The target, a bacterial YCII-related domain-containing protein, poses a problem of mixed chemistry: hydrophobic side chains lie among the acids and bases of a helical surface, beside a loop bearing an arginine. A binder must cover the greasy parts while offering partners to the charges it shields from water.

Target sequence: MYIIILTYQKDLSEVEKHLEAHRAYLDKHYASGHFIASGAQVPRVGGIILCKAGSRGEVEAIIAQDPFYQHQIATYQVIDFTPTKFSEEFGKVLS

Starting antibody Fv: VH: EVKLQESGGGLVQPGGSLKLSCATSGFTFKYYDMYWVRQTPEKRLEWVAYIEAYSGRAYYPDTVKGRFTISRDNAKNTLYLQMSRLKSEDTAMYYCARGVVLPVFYYWGQGTTVTVSS VL: DIVLTQSPSSLSASLGDTITITCHASQNIYNFLSWYQQKPGNIPKLLIYKASSLNTGVPSRFSGSGSGTGFTLTISSLQPEDIATYYCQQGYNNYITFGGGTKLEIK

Backbone model:
């Protein structure tokens, strides 16, 4: 499992130009099962995506489809995370 | 073009109820967090409700918590504010607002007036 | 609740002056402070976000500074169209508060 941390790099006007395309990209990857959860950081310096993928290379390919990546709206940090302890409901997400 | 249009304001007695609507167009409504902000006759600005996209989680200041309910209908691109047990202090112009990714009010509607008086 | 204390509550200045308005937060809000302008009879308009970032279309004579608990809006070379009330607003977390406003008049 992967944690993707986005940090905004551009003005609100530039973010506004690409936000709908970014949200549509998120919907696509929720539908494919790659994205488990996402949301804004508190404070709102960026966002977080929980991603289910077979490899880091696959995660990087998924990120490359993001309009925010393509237009340098955000920087991306990827953390490889293997859950070893989790709630029953979260276990259903991992399977 | 982003458009926000409030409606449903009017005169109501203390203790009464009122439901405001905000019709939206020019953007994909379900993708955006939405806000209600009011301006009192003394020109003070007060945030009164916030609803997240997707999750539908709502947030309120203590001044209206338990009396106001924000809701959204993504199929109708419409935001709502249900106001109950209204007080004279709730007299204000009520604005619907939308941000981008920060909790700042980038777009504002023209407002609808609520007057709470005997 | 994060309380914003705005000073002064009203201000009278001459065309061409430079003026400053301050906003003090009751706790650390980092740089998550915004400034709004409301001209008489109009809806509020976003001027500055993240303490110092100018919104698109805002004249460069407007500037913001500060972080943590102390913030300043500066308007240089005052113009007649700057007659307005100015508000600070924080949104550090999911709870939003405004300052009390500063009414600017030009003599």
């Amino acid at each position: 499992m992967y944690i993707i941390i986005l940090t905004y790099q551009k003005d609100l006007s530039e973010v506004e130009k690409h936000l709908e395309a970014h949200r549509a990209y998120l919907d696509k990857h929720y539908a494919s099962g790659h994205f488990i959860a996402s949301g804004a950081q508190v404070p709102r310096v960026g966002g977080i995506i929980l991603c289910k993928a077979g490899s880091r290379g696959e995660v990087e390919a998924i990120i490359a489809q993001d309009p925010f990546y393509q237009h340098q709206i955000a920087t991306y940090q990827v953390i490889d995370f293997t859950p070893t302890k989790f709630s029953e409901e979260f276990g259903k997400v991992l399977s | 073009e982003v458009k926000l249009q409030e409606s449903g304001g009017g005169l109501v007695q203390p203790g009464g109820s009122l439901k405001l609507s905000c019709a939206t167009s020019g953007f994909t409504f379900k993708y955006y967090d939405m806000y209600w902000v009011r301006q009192t006759p003394e020109k003070r600005l007060e945030w009164v409700a916030y609803i997240e996209a997707y999750s539908g989680r709502a947030y309120y200041p203590d001044t209206v918590k338990g009396r106001f309910t924000i809701s959204r209908d993504n199929a109708k691109n419409t935001l709502y504010l249900q106001m109950s047990r209204l007080k004279s202090e709730d007299t204000a112009m009520y604005y619907c607002a939308r941000g981008v990714v920060l909790p700042v009010f980038y777009y504002w509607g023209q407002g609808t007036t609520v007057t709470v008086s005997s | 609740d994060i309380v914003l204390t705005q000073s002064p509550s009203s201000l009278s200045a001459s065309l061409g002056d430079t003026i400053t308005i301050t906003c003090h937060a009751s706790q650390n809000i980092y740089n998550f402070l915004s400034w709004y302008q409301q001209k008489p009879g109009n809806i509020p308009k976003l001027l500055i976000y993240k303490a110092s970032s100018l919104n698109t279309g805002v004249p460069s004579r407007f500037s913001g500074s500060g972080s943590g608990t102390g913030f300043t809006l500066t308007i240089s070379s005052l113009q007649p169209e700057d007659i307005a009330t100015y508000y600070c607003q924080q949104g550090y977390n999911n709870y939003i508060t405004f300052g009390g406003g500063t009414k600017l008049e030009i003599k």

Numbering is sequential along each chain. Binder residues are labelled VH or VL, and unlabelled residues are the target's. Nothing here is assayed, so every structure and outcome is a computed prediction.

## Design 1

Following VH T to V at position 28, L to I at 102 and Y to G at 107, plus VL N to R at 93, predicted binding is weaker than at the start. Side-chain hydrogen bonds to E20 and E16 vanish with the hydroxyls of VH T28 and VH Y107, and VH I102 keeps L12 but loses R44. New packing of VL R93 against V42 apparently cannot compensate.

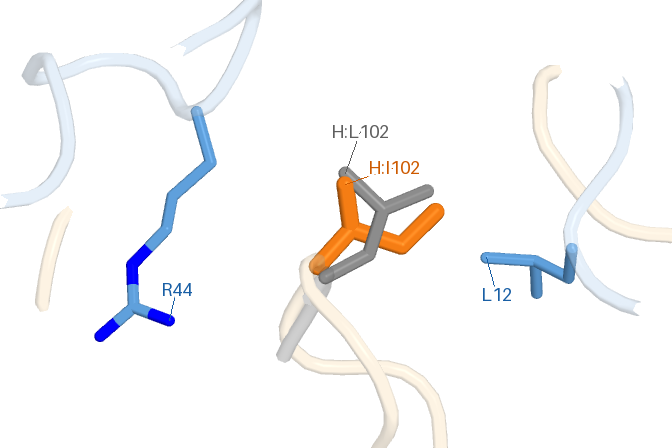
VH L to I at position 102 near L12 and R44, with the old side chain gray, the new orange and target residues blue. Only one of the repeated predictions is pictured each time, with dashes for its possible hydrogen bonds; only those that persist from model to model count as bonds in the text.

## Design 2

Against the running best, a variant with VH Y to F at position 31, Y to L at both 50 and 107, and VL Y to F at 92 ranks far lower for predicted binding. The three VH tyrosines donate or accept hydrogen bonds with D27, R44 and E16 respectively, which their replacements cannot do. No reliable pose emerges to confirm that explanation.

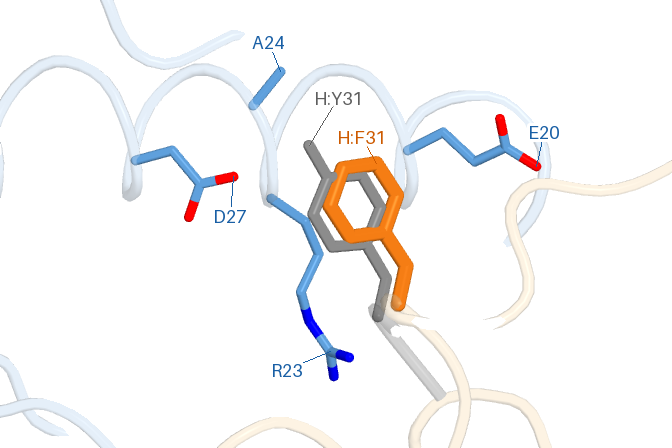
VH Y to F at position 31, with E20, R23 and D27.

## Design 3

Predicted affinity with VH P to D at position 103 and Y to G at 107 declines steeply. VH D103 gains a salt bridge to R44, but VH V101 loses its backbone hydrogen bond to that arginine and its contact with L19, while VH G107 lets go of E16. An attractive charge pair can come with losses nearby.

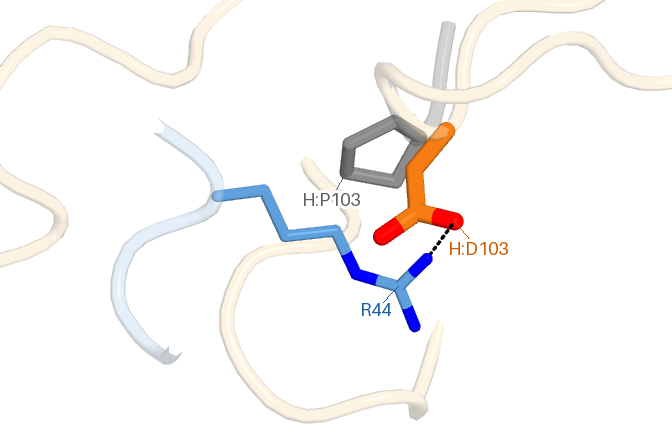
VH P to D at position 103, beside R44.

## Design 4

The mutant with VH T to L at position 28 and Y to P at 54, plus VL Y to S at 92 and N to R at 93, is predicted to be affinity-reducing. The VH swaps remove side-chain hydrogen bonds to E20 and D27, and VH Y50 loses its bond to R44. Small VL S92 only grazes P43, which the tyrosine ring covers.

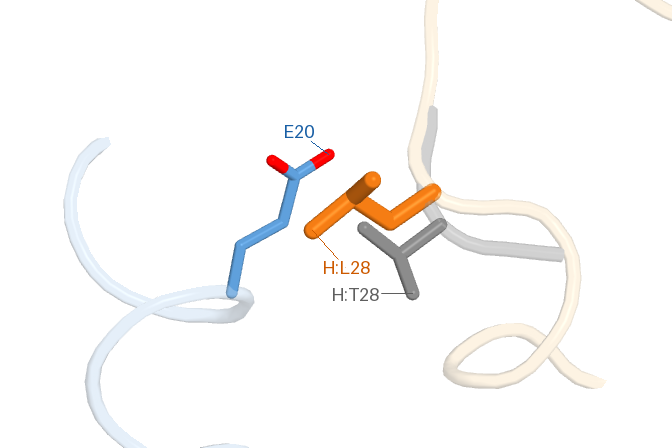
VH T to L at position 28, beside E20.

## Design 5

Swapping VL F to L at position 32 and Y to F at 49 loosens the modelled hold on the target. VL F32 spans P43, R44 and V45, whereas leucine reaches only P43. VL F49 rests against D11 and L12 but has no hydroxyl for the L12 backbone. Either loss could contribute.

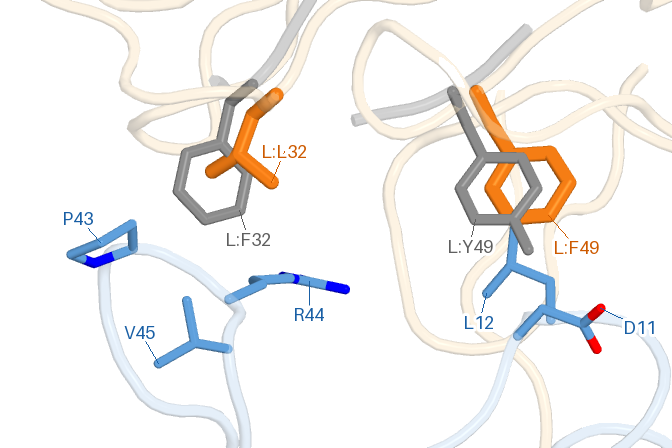
VL F to L at position 32 and Y to F at 49, with D11, L12 and P43 to V45.

## Design 6

After VH Y to K at position 31 and V to Y at 100, the binder is predicted to bind far more weakly. It cannot be placed with confidence. Lysine removes a ring lying against E20 and R23, and tyrosine may be too bulky where valine fits among L12, V15 and E16.

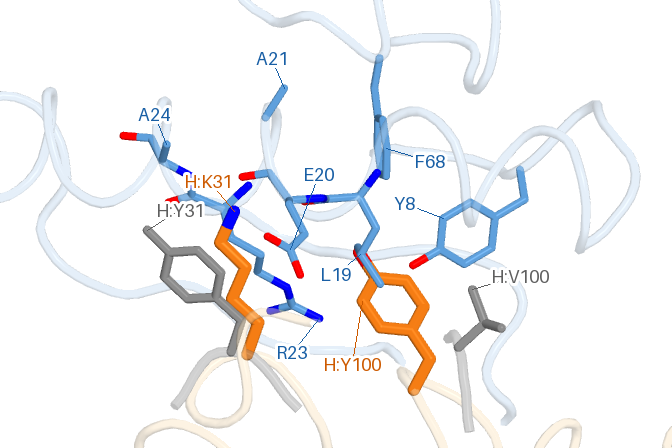
VH V to Y at position 100 and Y to K at 31, laid onto the earlier pose near Y8, L19, E20 and R23.

## Design 7

Compared with the running best, VH Y to N at position 54 with VL Y to F at 49 ranks about equally for predicted binding, so the starting design stays. Hydrogen bonds to D27 and the L12 backbone disappear, while VH Y107 gains packing against E16. The VL Y49 hydroxyl looks dispensable, which points to VL position 32 as the likelier problem in design 5.

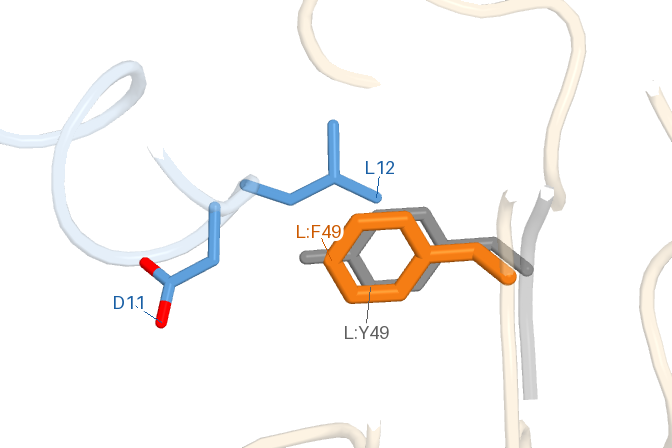
VL Y to F at position 49, with D11 and L12.

## Design 8

Computed affinity with VH A to D at position 53 and VL Y to E at 30 improves, and both swaps enter the running best. Neither old residue holds a steady contact. VH D53 now forms a salt bridge with R23, and VH Y31 adds a backbone hydrogen bond to the same arginine. VL E30 merely brushes P43, so the aspartate is the likelier contributor, though it is not tested alone.

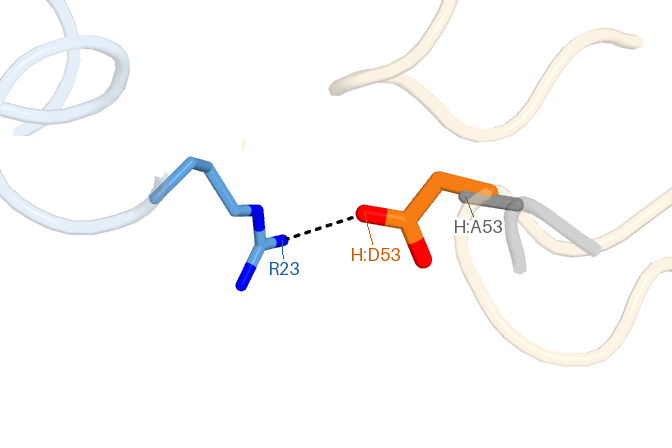
VH A to D at position 53, beside R23.

## Design 9

Combining VH F to L at position 27 and Y to I at 31 with VL F to L at 32 and Y to H at 49 is predicted to be strongly affinity-reducing. No trustworthy pose results. Losing rings at both the helix, around E20 and R23, and the P43 to V45 loop plausibly undermines two parts of the interface at once.

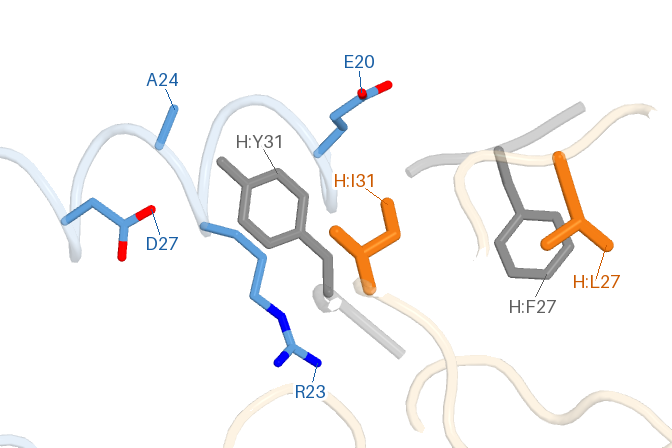
VH Y to I at position 31 and F to L at 27, with E20, R23 and D27.

## Design 10

Swapping VH T to K at position 28, D to G at 53, R to K at 57 and P to L at 103 tightens the predicted hold, and all four carry forward. VH L103 lies against R44, as proline does, VH Y106 gains contact with L12, and VL T56 bonds to S13. Yet the R23 salt bridge and a hydrogen bond to E20 are gone, and VH K57 has no steady partner. The contacts do not readily explain this gain.

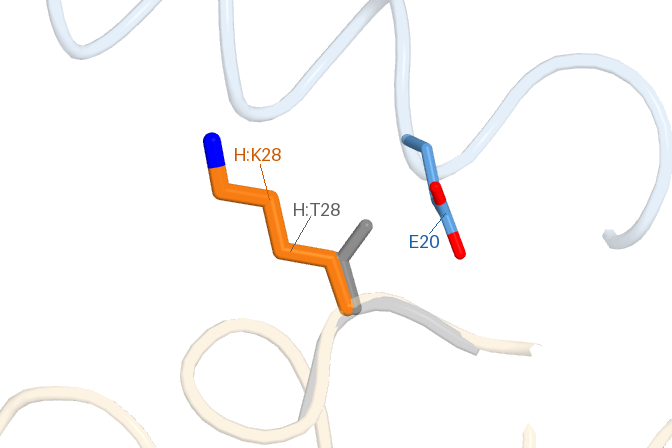
VH T to K at position 28, beside E20.

## Design 11

Following VH G to A at position 53 and G to S at 56, predicted binding is about as strong as before. Neither position steadily touches the target before or after, so these small additions seem simply to be tolerated. Design 10 remains the running best.

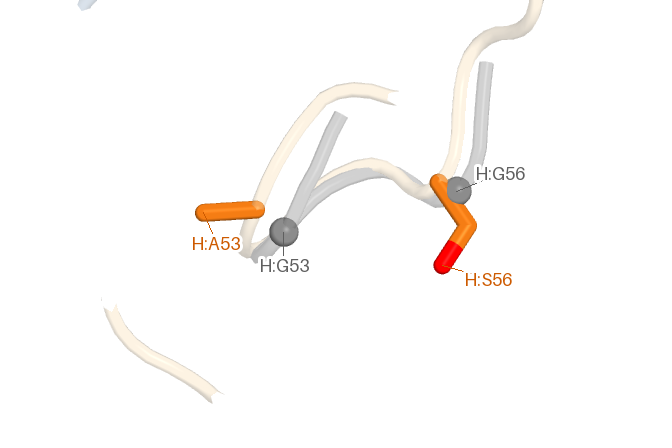
VH G to A at position 53 and G to S at 56, with no target residue close enough to draw.

## Design 12

Set against the running best, VH Y to W at position 54, V to S at 101 and V to R at 104 ranks far lower in predicted binding. The pose becomes uncertain. VH V101 normally nestles among Y8, V15 and L19, a hydrophobic setting that probably suits serine poorly. Tryptophan may also fail to reproduce the bonds from VH Y54 to R23 and D27.

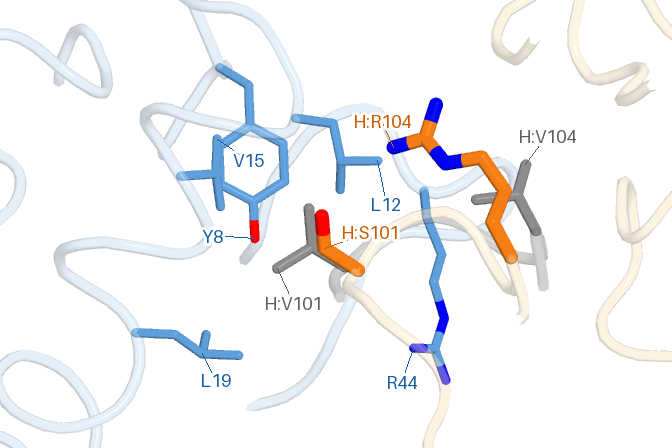
VH V to S at position 101 and V to R at 104, with Y8, L12, V15, L19 and R44.

## Design 13

Expected affinity with VH D to N at position 33 and Y to L at 50, plus VL F to Y at 32 and Y to V at 49, falls sharply. R44 loses its salt bridge at VH 33, its packing at VL 32 and its backbone bond with VH V101. It finds new partners in VH E52 and VL N94, but these appear to be poor substitutes.

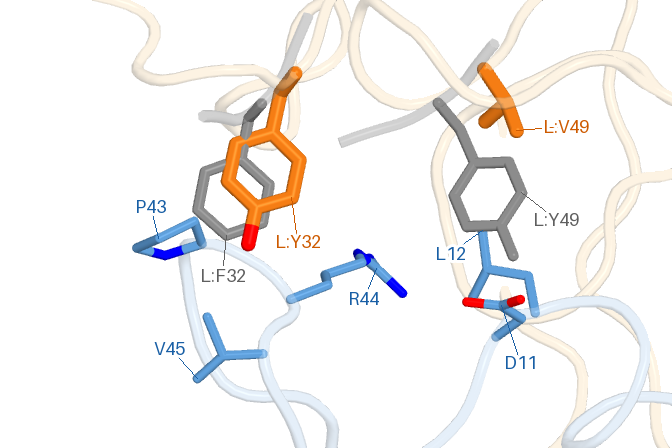
VL F to Y at position 32 and Y to V at 49, with D11, L12 and P43 to V45.

## Design 14

The mutant with VH F to K at position 27, D to N at 33, Y to V at 50 and Y to D at 107 is computed to be severely affinity-reducing. With no dependable pose, the reasons are tentative: asparagine again removes the charge paired with R44, and VH D107 may bring an acid near E16.

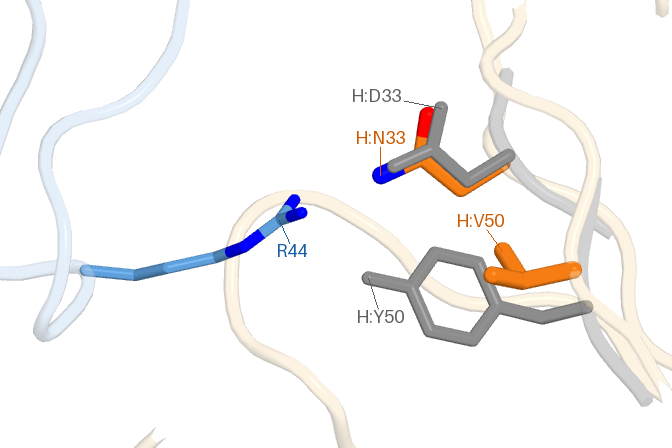
VH D to N at position 33 and Y to V at 50, beside R44.

## Design 15

Swapping VH F to L at position 27 and Y to D at 54, with VL F to I at 32 and Y to W at 92, leaves the predicted grip much looser. VH D54 sets a negative charge beside D27, turning a hydrogen bond into likely repulsion. VL W92 keeps P43, but VL I32 gives up R44 and V45, and VH V101 loses its backbone bond to R44.

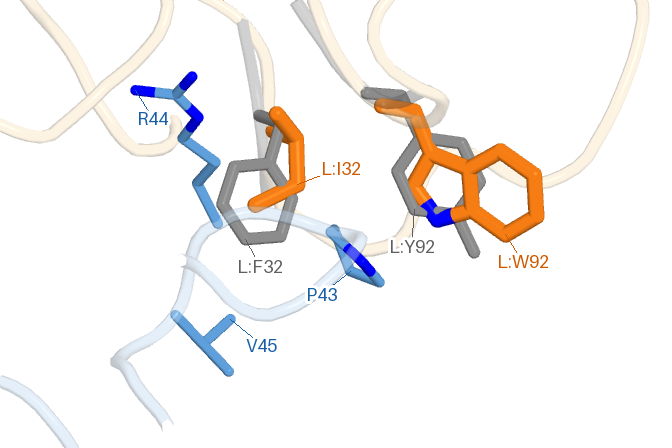
VL F to I at position 32 and Y to W at 92, with P43, R44 and V45.

## Design 16

After VH Y to L at position 31 and VL Y to N at 92, modelled binding is far weaker. No convincing pose is found. Leucine cannot supply the hydrogen bond to D27, and asparagine offers P43 no ring to rest on, so both swaps are suspects.

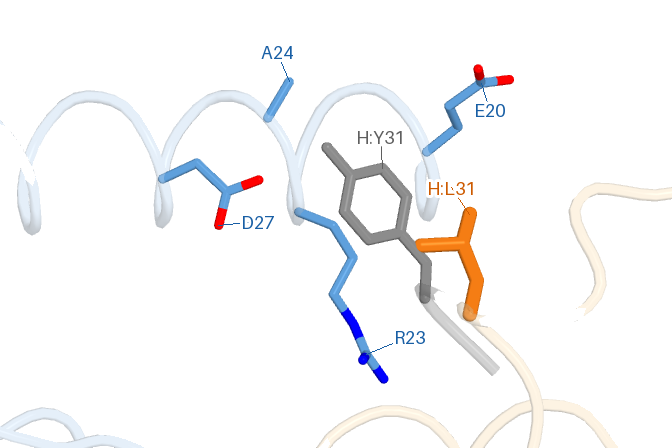
VH Y to L at position 31, with E20, R23 and D27.

## Design 17

Relative to the running best, VH D to E at position 33, V to W at 101 and L to K at 103 ranks far lower for computed binding. VH E33 preserves the salt bridge, but VH K103 brings positive charge close to R44. VH W101 trades L19 for L12, and its neighbour VH V100 loses V15 and E16, which suggests crowding.

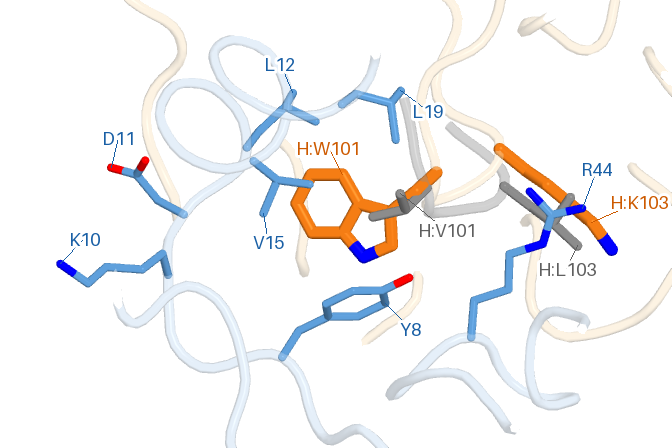
VH V to W at position 101 and L to K at 103, with Y8, L12, V15, L19 and R44.

## Design 18

Predicted affinity with VH K to T at position 28, G to D at 53 and Y to S at 106 improves, giving a new running best. VH T28 restores the side-chain hydrogen bond to E20 and VH D53 the salt bridge to R23, now alongside VH L103. These gains plausibly outweigh the packing against L12 and E16 that VH S106 gives up, and the lost bond from VL T56 to S13.

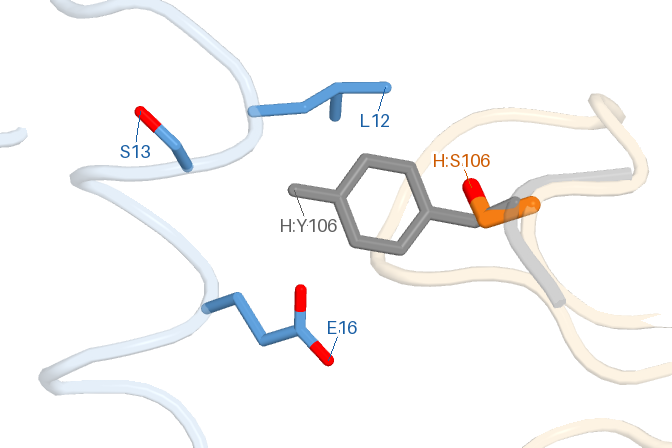
VH Y to S at position 106, with L12, S13 and E16.

## What the target wants

Design 18 is the best overall, with a confidently modelled interface and far better predicted binding than the start. Its net swaps are VH A to D at position 53, R to K at 57, P to L at 103 and Y to S at 106, plus VL Y to E at 30.

Final sequence: VH: EVKLQESGGGLVQPGGSLKLSCATSGFTFKYYDMYWVRQTPEKRLEWVAYIEDYSGKAYYPDTVKGRFTISRDNAKNTLYLQMSRLKSEDTAMYYCARGVVLLVFSYWGQGTTVTVSS VL: DIVLTQSPSSLSASLGDTITITCHASQNIENFLSWYQQKPGNIPKLLIYKASSLNTGVPSRFSGSGSGTGFTLTISSLQPEDIATYYCQQGYNNYITFGGGTKLEIK

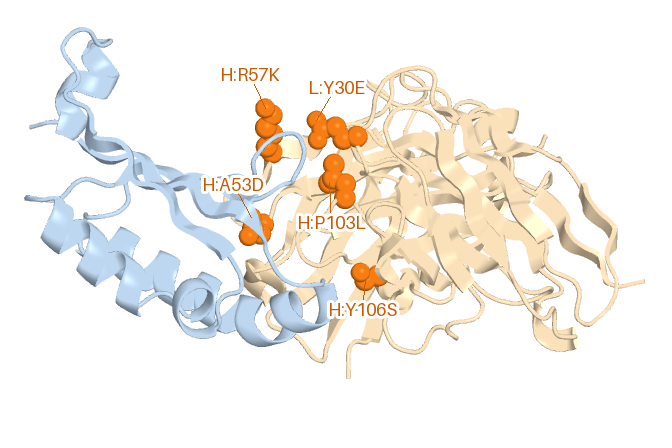
The final complex, with the target pale blue, the binder pale orange and side chains that differ from the start as orange spheres.

Because swaps always come in groups, preferences at single positions are inferences. The predictions favor compact hydrophobic side chains, VH V100 and VH V101, on the patch formed by Y8, L12, V15 and L19. Along the helix they favor polar partners: VH R98 and VH Y107 for E16, VH T28 and VH Y32 for E20, VH D53 for R23, and VH Y31 for D27. The partners at VH 28 and 53 can be spared, whereas every design replacing VH Y31 loses a reliable pose.

At the loop, the predictions favor enclosing R44 with an acid at VH 33, leucines at VH 102 and 103, the backbone of VH V101 and a phenylalanine at VL 32 that also spans P43 and V45. They disfavor bulky rings at VH 100 or 101, a polar side chain at VH 101, either charge at VH 103, and an acid next to D27.